The binder covers a mostly helical surface of chorismate mutase, where hydrophobic side chains lie among charged and polar ones. It is a 64-residue minibinder that faces this surface with its strands and loops. Every structure and outcome here comes from computation, not from an assay.

Target sequence: MPDDIGVISMVTKAVRGAIKVEDNRAMLIQEASIRLMKELITRNSIAEMDVVSIIFSITKDLTRLNPATSLRSIGFHEIPLFCVQEAFIEGQHSRIIRVLLTFNADEEKTPQPVYLNGAEILRPDLTA

Starting binder: QLVTVELDGKTVEILSAVRDENGEVLFQFAEIDDKPYTFDADGELVSVIDENQEVIYESPEYRQ

Predicted starting complex, target first:
Amino acid sequence: MPDDIGVISMVTKAVRGAIKVEDNRAMLIQEASIRLMKELITRNSIAEMDVVSIIFSITKDLTRLNPATSLRSIGFHEIPLFCVQEAFIEGQHSRIIRVLLTFNADEEKTPQPVYLNGAEILRPDLTA
Amino acid sequence: QLVTVELDGKTVEILSAVRDENGEVLFQFAEIDDKPYTFDADGELVSVIDENQEVIYESPEYRQ
Repeated sequence: MPDDIGVISMVTKAVRGAIKVEDNRAMLIQEASIRLMKELITRNSIAEMDVVSIIFSITKDLTRLNPATSLRSIGFHEIPLFCVQEAFIEGQHSRIIRVLLTFNADEEKTPQPVYLNGAEILRPDLTA
Repeated sequence: QLVTVELDGKTVEILSAVRDENGEVLFQFAEIDDKPYTFDADGELVSVIDENQEVIYESPEYRQ
């Protein structure tokens, strides 16, 4: 490859994550939301200035706190935050927060998904 | 390595923490009157969220 003088291939990438919440309590949703985001940011070496948007979904049995409010409470004021209710599908796993984090990164970056606290069952292929 | 956390002269029971990759505390969490209270690693209050999902306290360091 020639030298990359003057060419830095920054592209938009996305990474997913999920965490199971122990119970429908606001403090547990708060802690889980923050833990999930911290792990995603750390595992993918994402600078906050490079984050484009954060979209959460929550299962309908999580009703005591919006994960977007959790992030705003620790200083996420500049990043677009959105939360939707996960579509209800019979047999779905309970008490799941999911996230889609969209960010700018080097074209060669491979996004590293994060599944915590029992959410690993959503992606058994990642542990094979 | 949780620090003792006090609020209005009372010791607060910390229920959980979020830690970095080295095991160092980033945030500590309590629940008082069903409201999430979030403290930093030094035990300083970061935020309080009320039952209506409103941030009713946010430390100046986190506001802007």

## Trial 1

Q: What is the binding verdict on P36V with Q53G?

A: Favorable: predicted binding is stronger. Val36 covers the target's Ala26, Met27 and Gln30 as proline did, while Gly53 gives up a hydrogen bond to the target's Asn66 backbone. The contacts don't explain the gain, though valine generally suits a strand better. This becomes the running best.

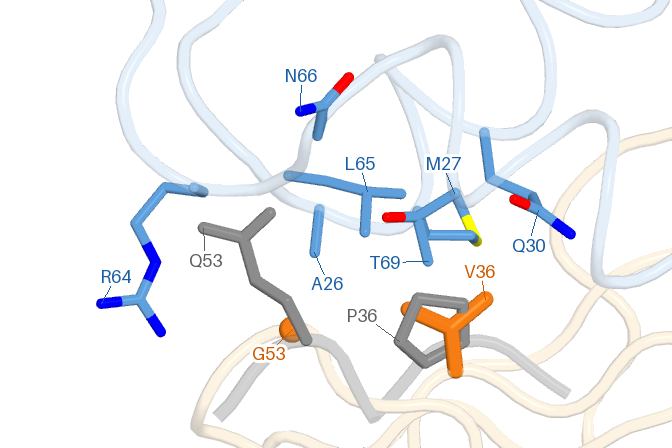
P36V and Q53G near the target's Met27, Gln30 and Leu65, with old side chains gray, new ones orange and target residues blue. Each close-up shows one of several predicted models, with close polar atoms joined by dashes; the text goes by what most predictions agree on, which may be fewer bonds.

## Trial 2

Q: Could F29H with Q64L give the binder a tighter hold?

A: No, the predicted hold is far looser. Phe29 lies against the target's Met27, Gln30, Glu31 and Ile34; the smaller, more polar histidine misses Ile34. Leu64 shifts to the target's Lys38, Ile74 and Phe76. Lost hydrophobic cover at 29 is a plausible cause.

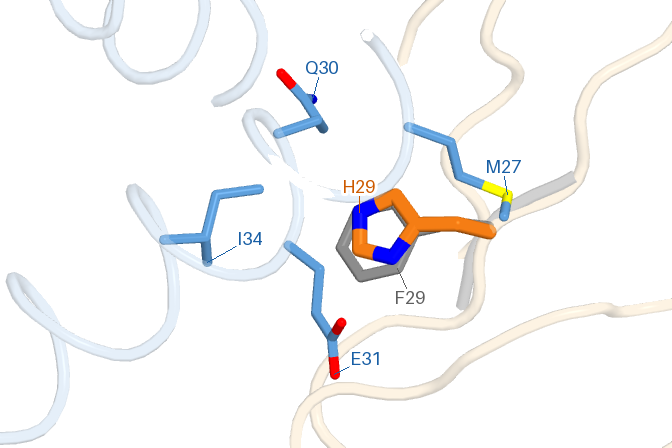
F29H beside the target's Met27, Gln30, Glu31 and Ile34.

## Trial 3

Q: Does the variant with A17S and E58V lose affinity?

A: No, predicted affinity is preserved. Position 17 only grazes the target's Glu31 either way. Val58 drops glutamate's hydrogen bond to the target's His77, so that bond seems dispensable. The running best stays.

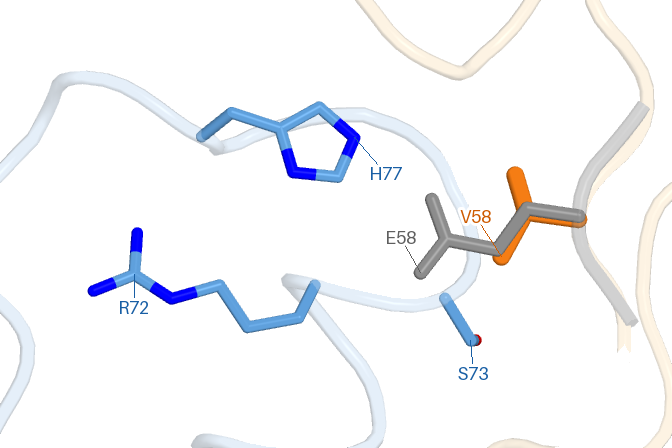
E58V near the target's Ser73 and His77.

## Trial 4

Q: What happens to binding with R19D and L26Y?

A: Predicted binding stays put. Asp19 trades a backbone hydrogen bond to the target's Lys38 for a salt bridge, and Tyr26 rests on that lysine as leucine did. The binder's Val18 loses the target's Ile34 and Arg35, so gains and losses may cancel. Neither mutation is kept.

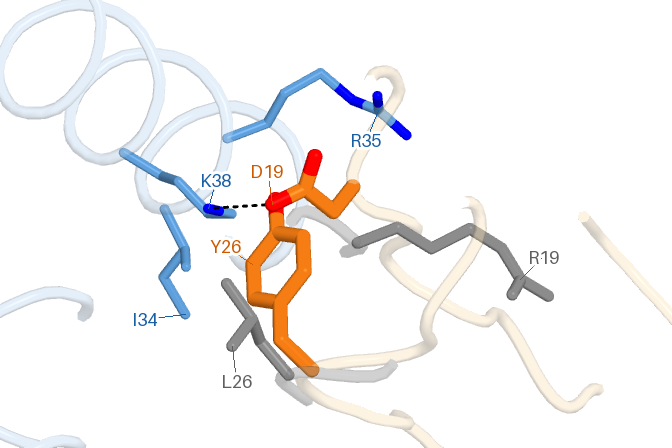
R19D and L26Y around the target's Ile34, Arg35 and Lys38.

## Trial 5

Q: Is the interaction likely to be reinforced by L15Q with V55I?

A: Yes, the prediction has it reinforced. Gln15 stays on the target's Met27, whose backbone gains a hydrogen bond from the binder's Glu31. The longer Ile55 extends loop packing from the target's Ser73 to Thr69 and Arg72. Either could help, and both join the running best.

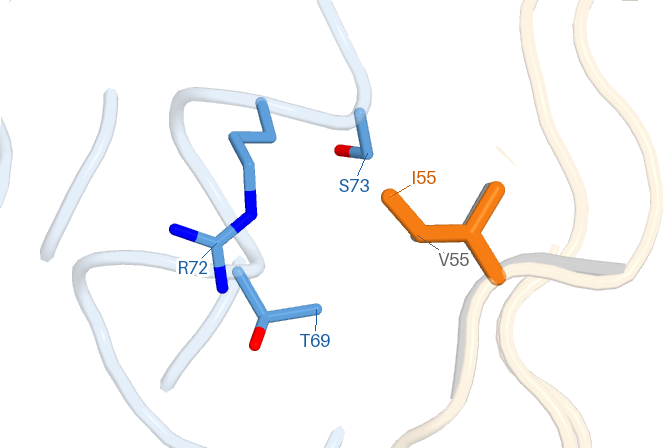
V55I against the target's Thr69, Arg72 and Ser73.

## Trial 6

Q: Are L26E and E54R tolerated without loss of affinity?

A: No, predicted affinity is lost. Glu26 still touches the target's Lys38 and adds a salt bridge, but the binder's Arg19 loses its backbone hydrogen bond there. Position 54 makes no lasting contact. Perhaps the lysine's hydrocarbon stem prefers a less polar neighbor at 26.

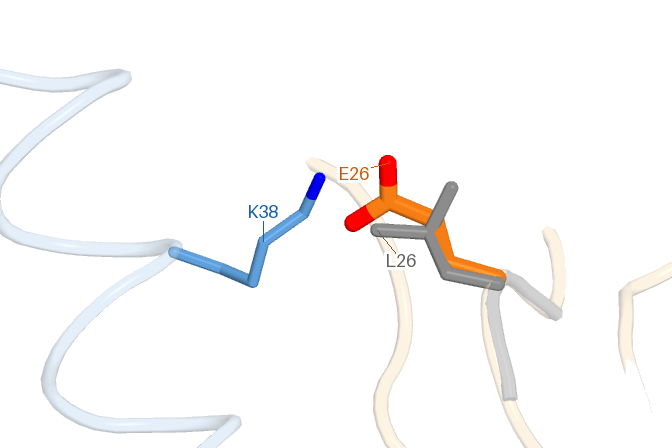
L26E beside the target's Lys38.

## Trial 7

Q: How does binding fare with E21S and V36Q?

A: Unfavorably: predicted binding is weaker. Ser21 forfeits a salt bridge to the target's Lys38. Gln36 leaves the target's Gln30 and hydrogen-bonds to the Met27 backbone, while the binder's Glu31 loses its own bond there. One polar group may be displacing another at the cost of packing.

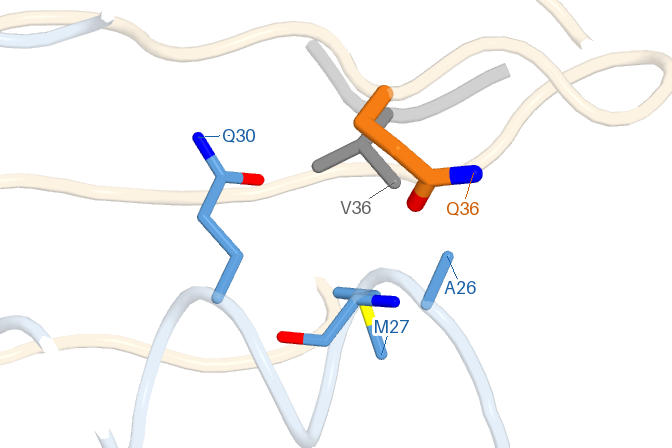
V36Q by the target's Ala26, Met27 and Gln30.

## Trial 8

Q: Could Q1D with E21Q tighten the hold?

A: No, the modelled hold stays similar. Position 1 remains off the interface. Gln21 loses the salt bridge to the target's Lys38, and the binder's Arg19 its backbone bond. Both seem expendable, which points toward V36Q as the trouble in trial 7.

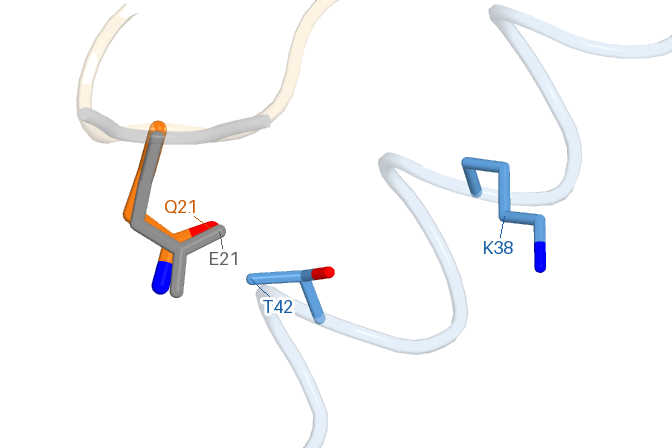
E21Q near the target's Lys38 and Thr42.

## Trial 9

Q: Do E61A and R63Q cost affinity?

A: No, computed affinity is preserved. Position 61 has no stable partner, and 63 only brushes the target's His77 before and after, so these loop charges probably contribute little. The running best is unchanged.

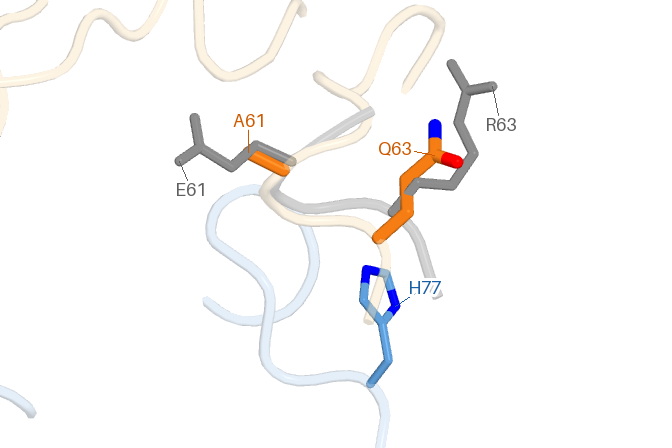
E61A and R63Q with the target's His77.

## Trial 10

Q: What happens to binding with A17N, V18N, I49Y and Y62S?

A: Predicted binding drops sharply, and the binder cannot be placed reliably. Ala17 was marginal, but Val18 sat on the target's Glu31, Ile34 and Arg35, Ile49 on Leu65 and Ser73, and Tyr62 on Ile74 and Gly75. Disturbing so much packing could explain it, with no single mutation to blame.

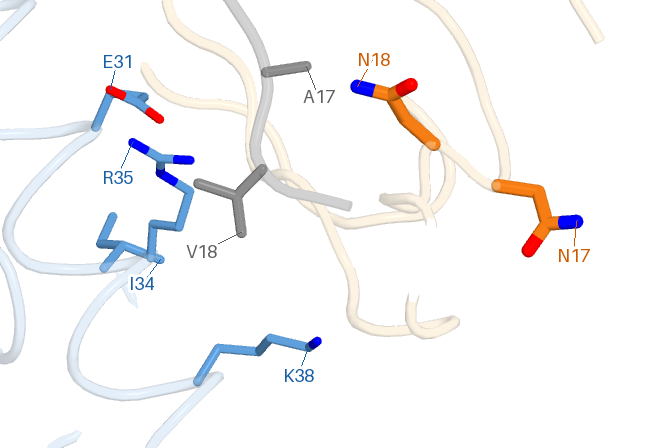
A17N and V18N laid onto the earlier pose, by the target's Glu31, Ile34 and Arg35.

## Trial 11

Q: Are V3G, E21D, E51R and E58M likely to reinforce the interaction?

A: Yes, it is predicted to be reinforced. Gly3 and Arg51 make no lasting contact. Asp21 keeps the salt bridge to the target's Lys38, though close to the like-charged Glu39. Met58 replaces a hydrogen bond with packing on the target's Ser73 and His77, which valine did not achieve. That may be the gain, but it isn't isolated. All four enter the running best.

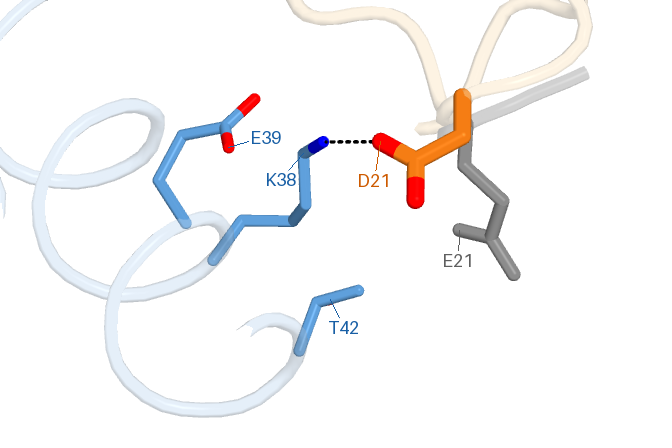
E21D among the target's Lys38, Glu39 and Thr42.

## Trial 12

Q: Are Q15D, R19Q, E31I and S47Y tolerated together?

A: No, predicted affinity falls steeply, with no trustworthy pose. The binder's Gln15 touched the target's Met27, Arg19 bonded to Lys38, Glu31 paired with Arg25, and Ser47 bonded to the Ser73 backbone. Isoleucine cannot form a salt bridge and tyrosine may crowd serine's place, but these are only candidate causes.

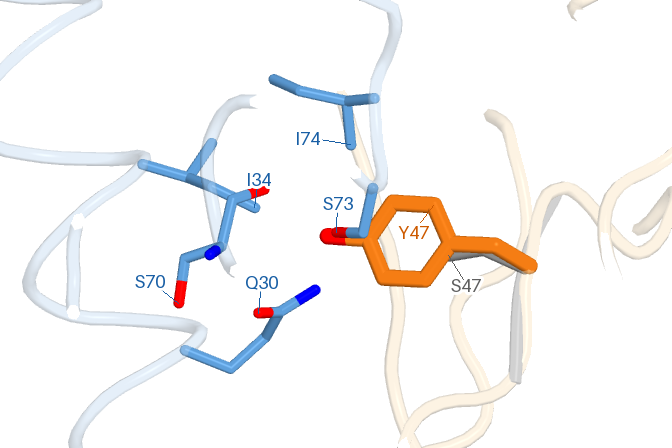
S47Y laid onto the earlier pose, near the target's Ser73 and Ile74.

## Trial 13

Q: What is the verdict on S16R with D21N?

A: Indifferent: no real change is predicted. Serine touched the target's Glu31; Arg16 forms salt bridges with it and Glu22, but approaches the positive Arg35. Asn21 holds the target's Lys38 by a hydrogen bond instead of a salt bridge. Attraction and repulsion may balance, and neither mutation is kept.

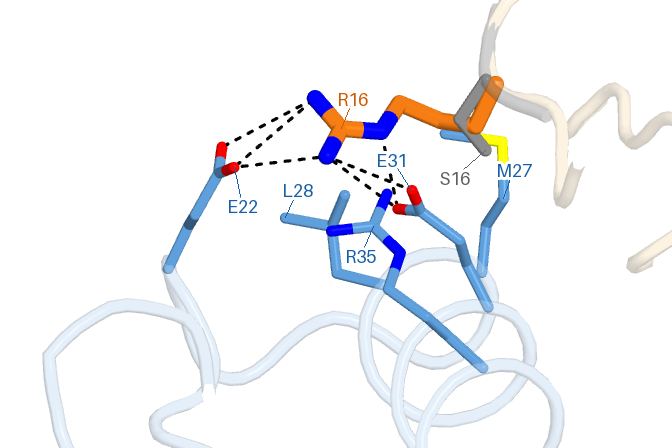
S16R among the target's Glu22, Glu31 and Arg35.

## Trial 14

Q: Could R19N, L26A, E31D and V46M give a tighter hold?

A: No, the computed hold is much looser. Asn19 and Ala26 largely let go of the target's Lys38. Asp31, apparently too short, loses the target's Arg25 and the bond to the Met27 backbone. Met46 stays on the target's Ile74, but the binder's Tyr62 leaves it. The losses may add up.

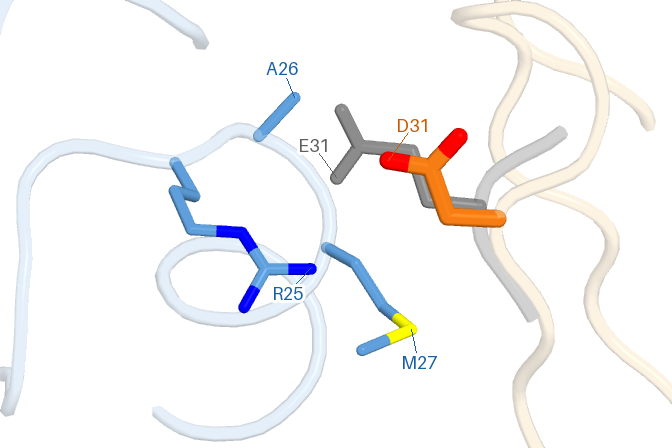
E31D near the target's Arg25 and Met27.

## Trial 15

Q: Does the variant with V18P, L26Y, I49R and I55V lose affinity?

A: Yes, predicted affinity collapses, and the placement is uncertain. Tyr26 was tolerated earlier, and Val55 restores the starting residue. Likelier causes are proline disrupting the strand over the target's Ile34, and arginine bringing charge where Ile49 met the target's Leu65.

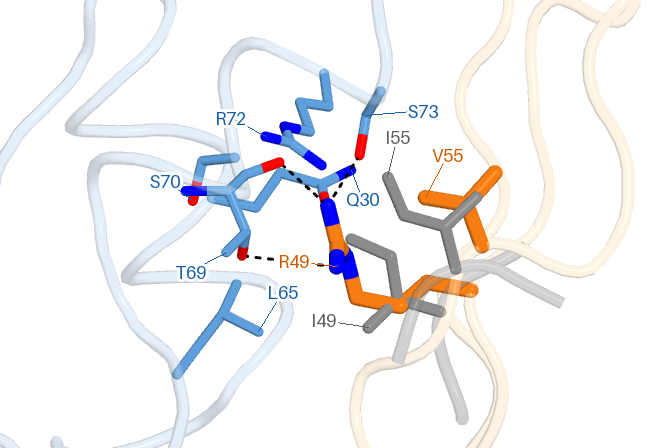
I49R and I55V laid onto the earlier pose, near the target's Leu65, Thr69 and Ser73.

## Trial 16

Q: What do A17K and Y62F do to binding?

A: Modelled binding stays put. Lys17 still only skims the target's Glu31. Phe62 keeps both the packing on the target's Ile74 and the backbone hydrogen bond to His77, so tyrosine's hydroxyl seems unnecessary. The running best stands.

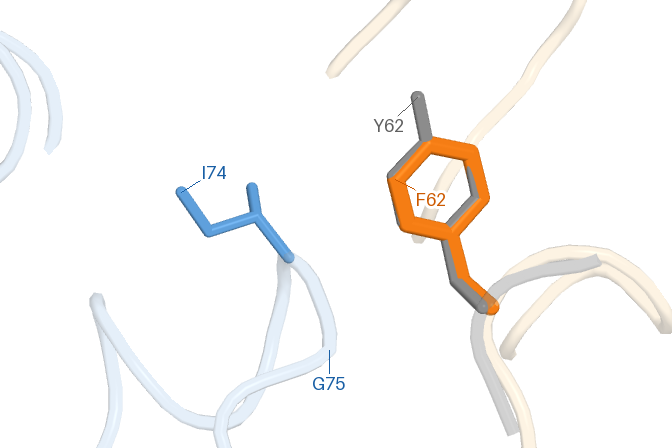
Y62F beside the target's Ile74 and Gly75.

## Trial 17

Q: Is the interaction likely to be reinforced by V18Q with F27M?

A: No, it is predicted to be badly undermined. Of valine's partners on the target, Gln18 keeps only Arg35. Met27 of the binder retains the target's Ile74 but moves from Ile34 to Lys38. Both thus abandon Ile34, echoing trial 2, while the binder's Arg19 and Asp21 lose their bonds to Lys38.

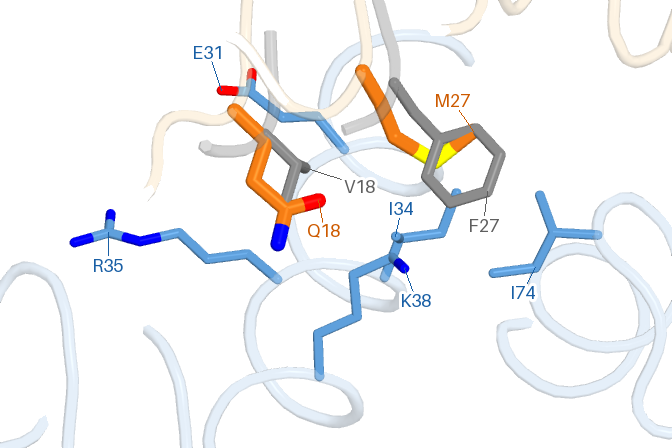
V18Q and F27M around the target's Ile34, Lys38 and Ile74.

## Trial 18

Q: Are Q15L and D20E tolerated without loss of affinity?

A: No, predicted affinity declines. Position 20 hardly meets the target's Lys38 either way. Leu15 still lies on the target's Met27, but the binder's Glu31 loses the backbone bond gained in trial 5, suggesting that Gln15 supports it.

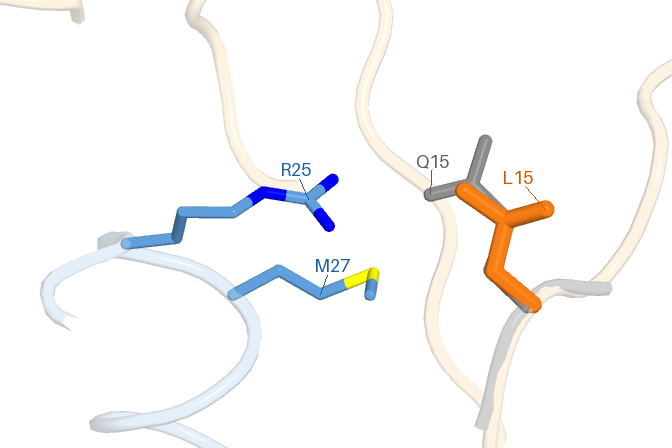
Q15L by the target's Arg25 and Met27.

## Trial 19

Q: What is the verdict on A17S, E31R, V36I and Q64P?

A: Unfavorable: predicted binding is weaker. Ser17 stays peripheral, Ile36 keeps valine's partners, and Pro64 settles on the target's His77 as the binder's Met58 leaves it. Arg31 loses the salt bridge to the target's Arg25 and the bond to the Met27 backbone, making charge reversal the main suspect.

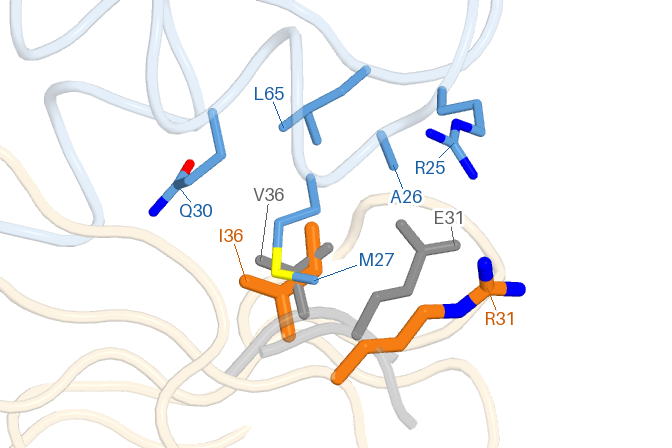
E31R and V36I near the target's Arg25, Met27 and Gln30.

## What the predictions favor

The best design comes from trial 11 and is predicted to bind far better than the start, with a confidently modelled interface. It carries V3G, L15Q, E21D, P36V, E51R, Q53G, V55I and E58M.

Final binder: QLGTVELDGKTVEIQSAVRDDNGEVLFQFAEIDDKVYTFDADGELVSVIDRNGEIIYMSPEYRQ

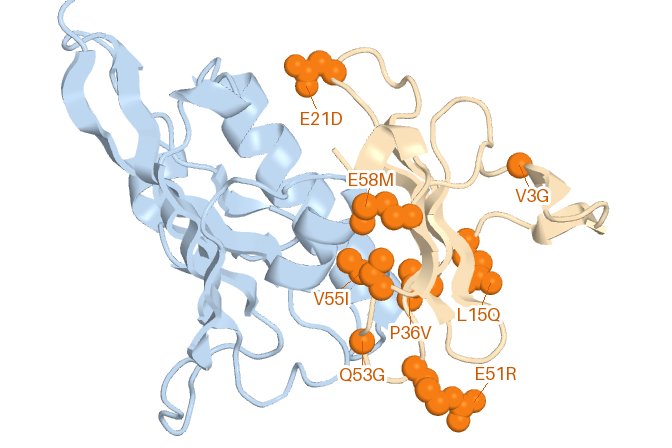
The final complex, target pale blue and binder pale orange, with side chains changed from the start as orange spheres.

Mutations came in groups, so individual roles are inferred. The predictions favor hydrophobic cover of the target's Ile34 and Ile74, supplied by the binder's Val18, Phe27, Phe29, Val46 and an aromatic ring at 62. Around the target's Ser73 they favor a small Ser47 flanked by nonpolar Ile49, Ile55 and Met58. Near the target's Arg25 and Met27, they favor a full-length glutamate at binder position 31, with Gln15 and Val36. The target's Lys38 seems to suit leucine or tyrosine at binder position 26, while salt bridges to it appear optional.

The predictions disfavor polar replacements at binder positions 18, 26, 29 and 36, shortening or reversing the charge at 31, and possibly bulky substitutes at 47 and 49. An added salt bridge is no guarantee of better predicted binding, especially when packing is lost.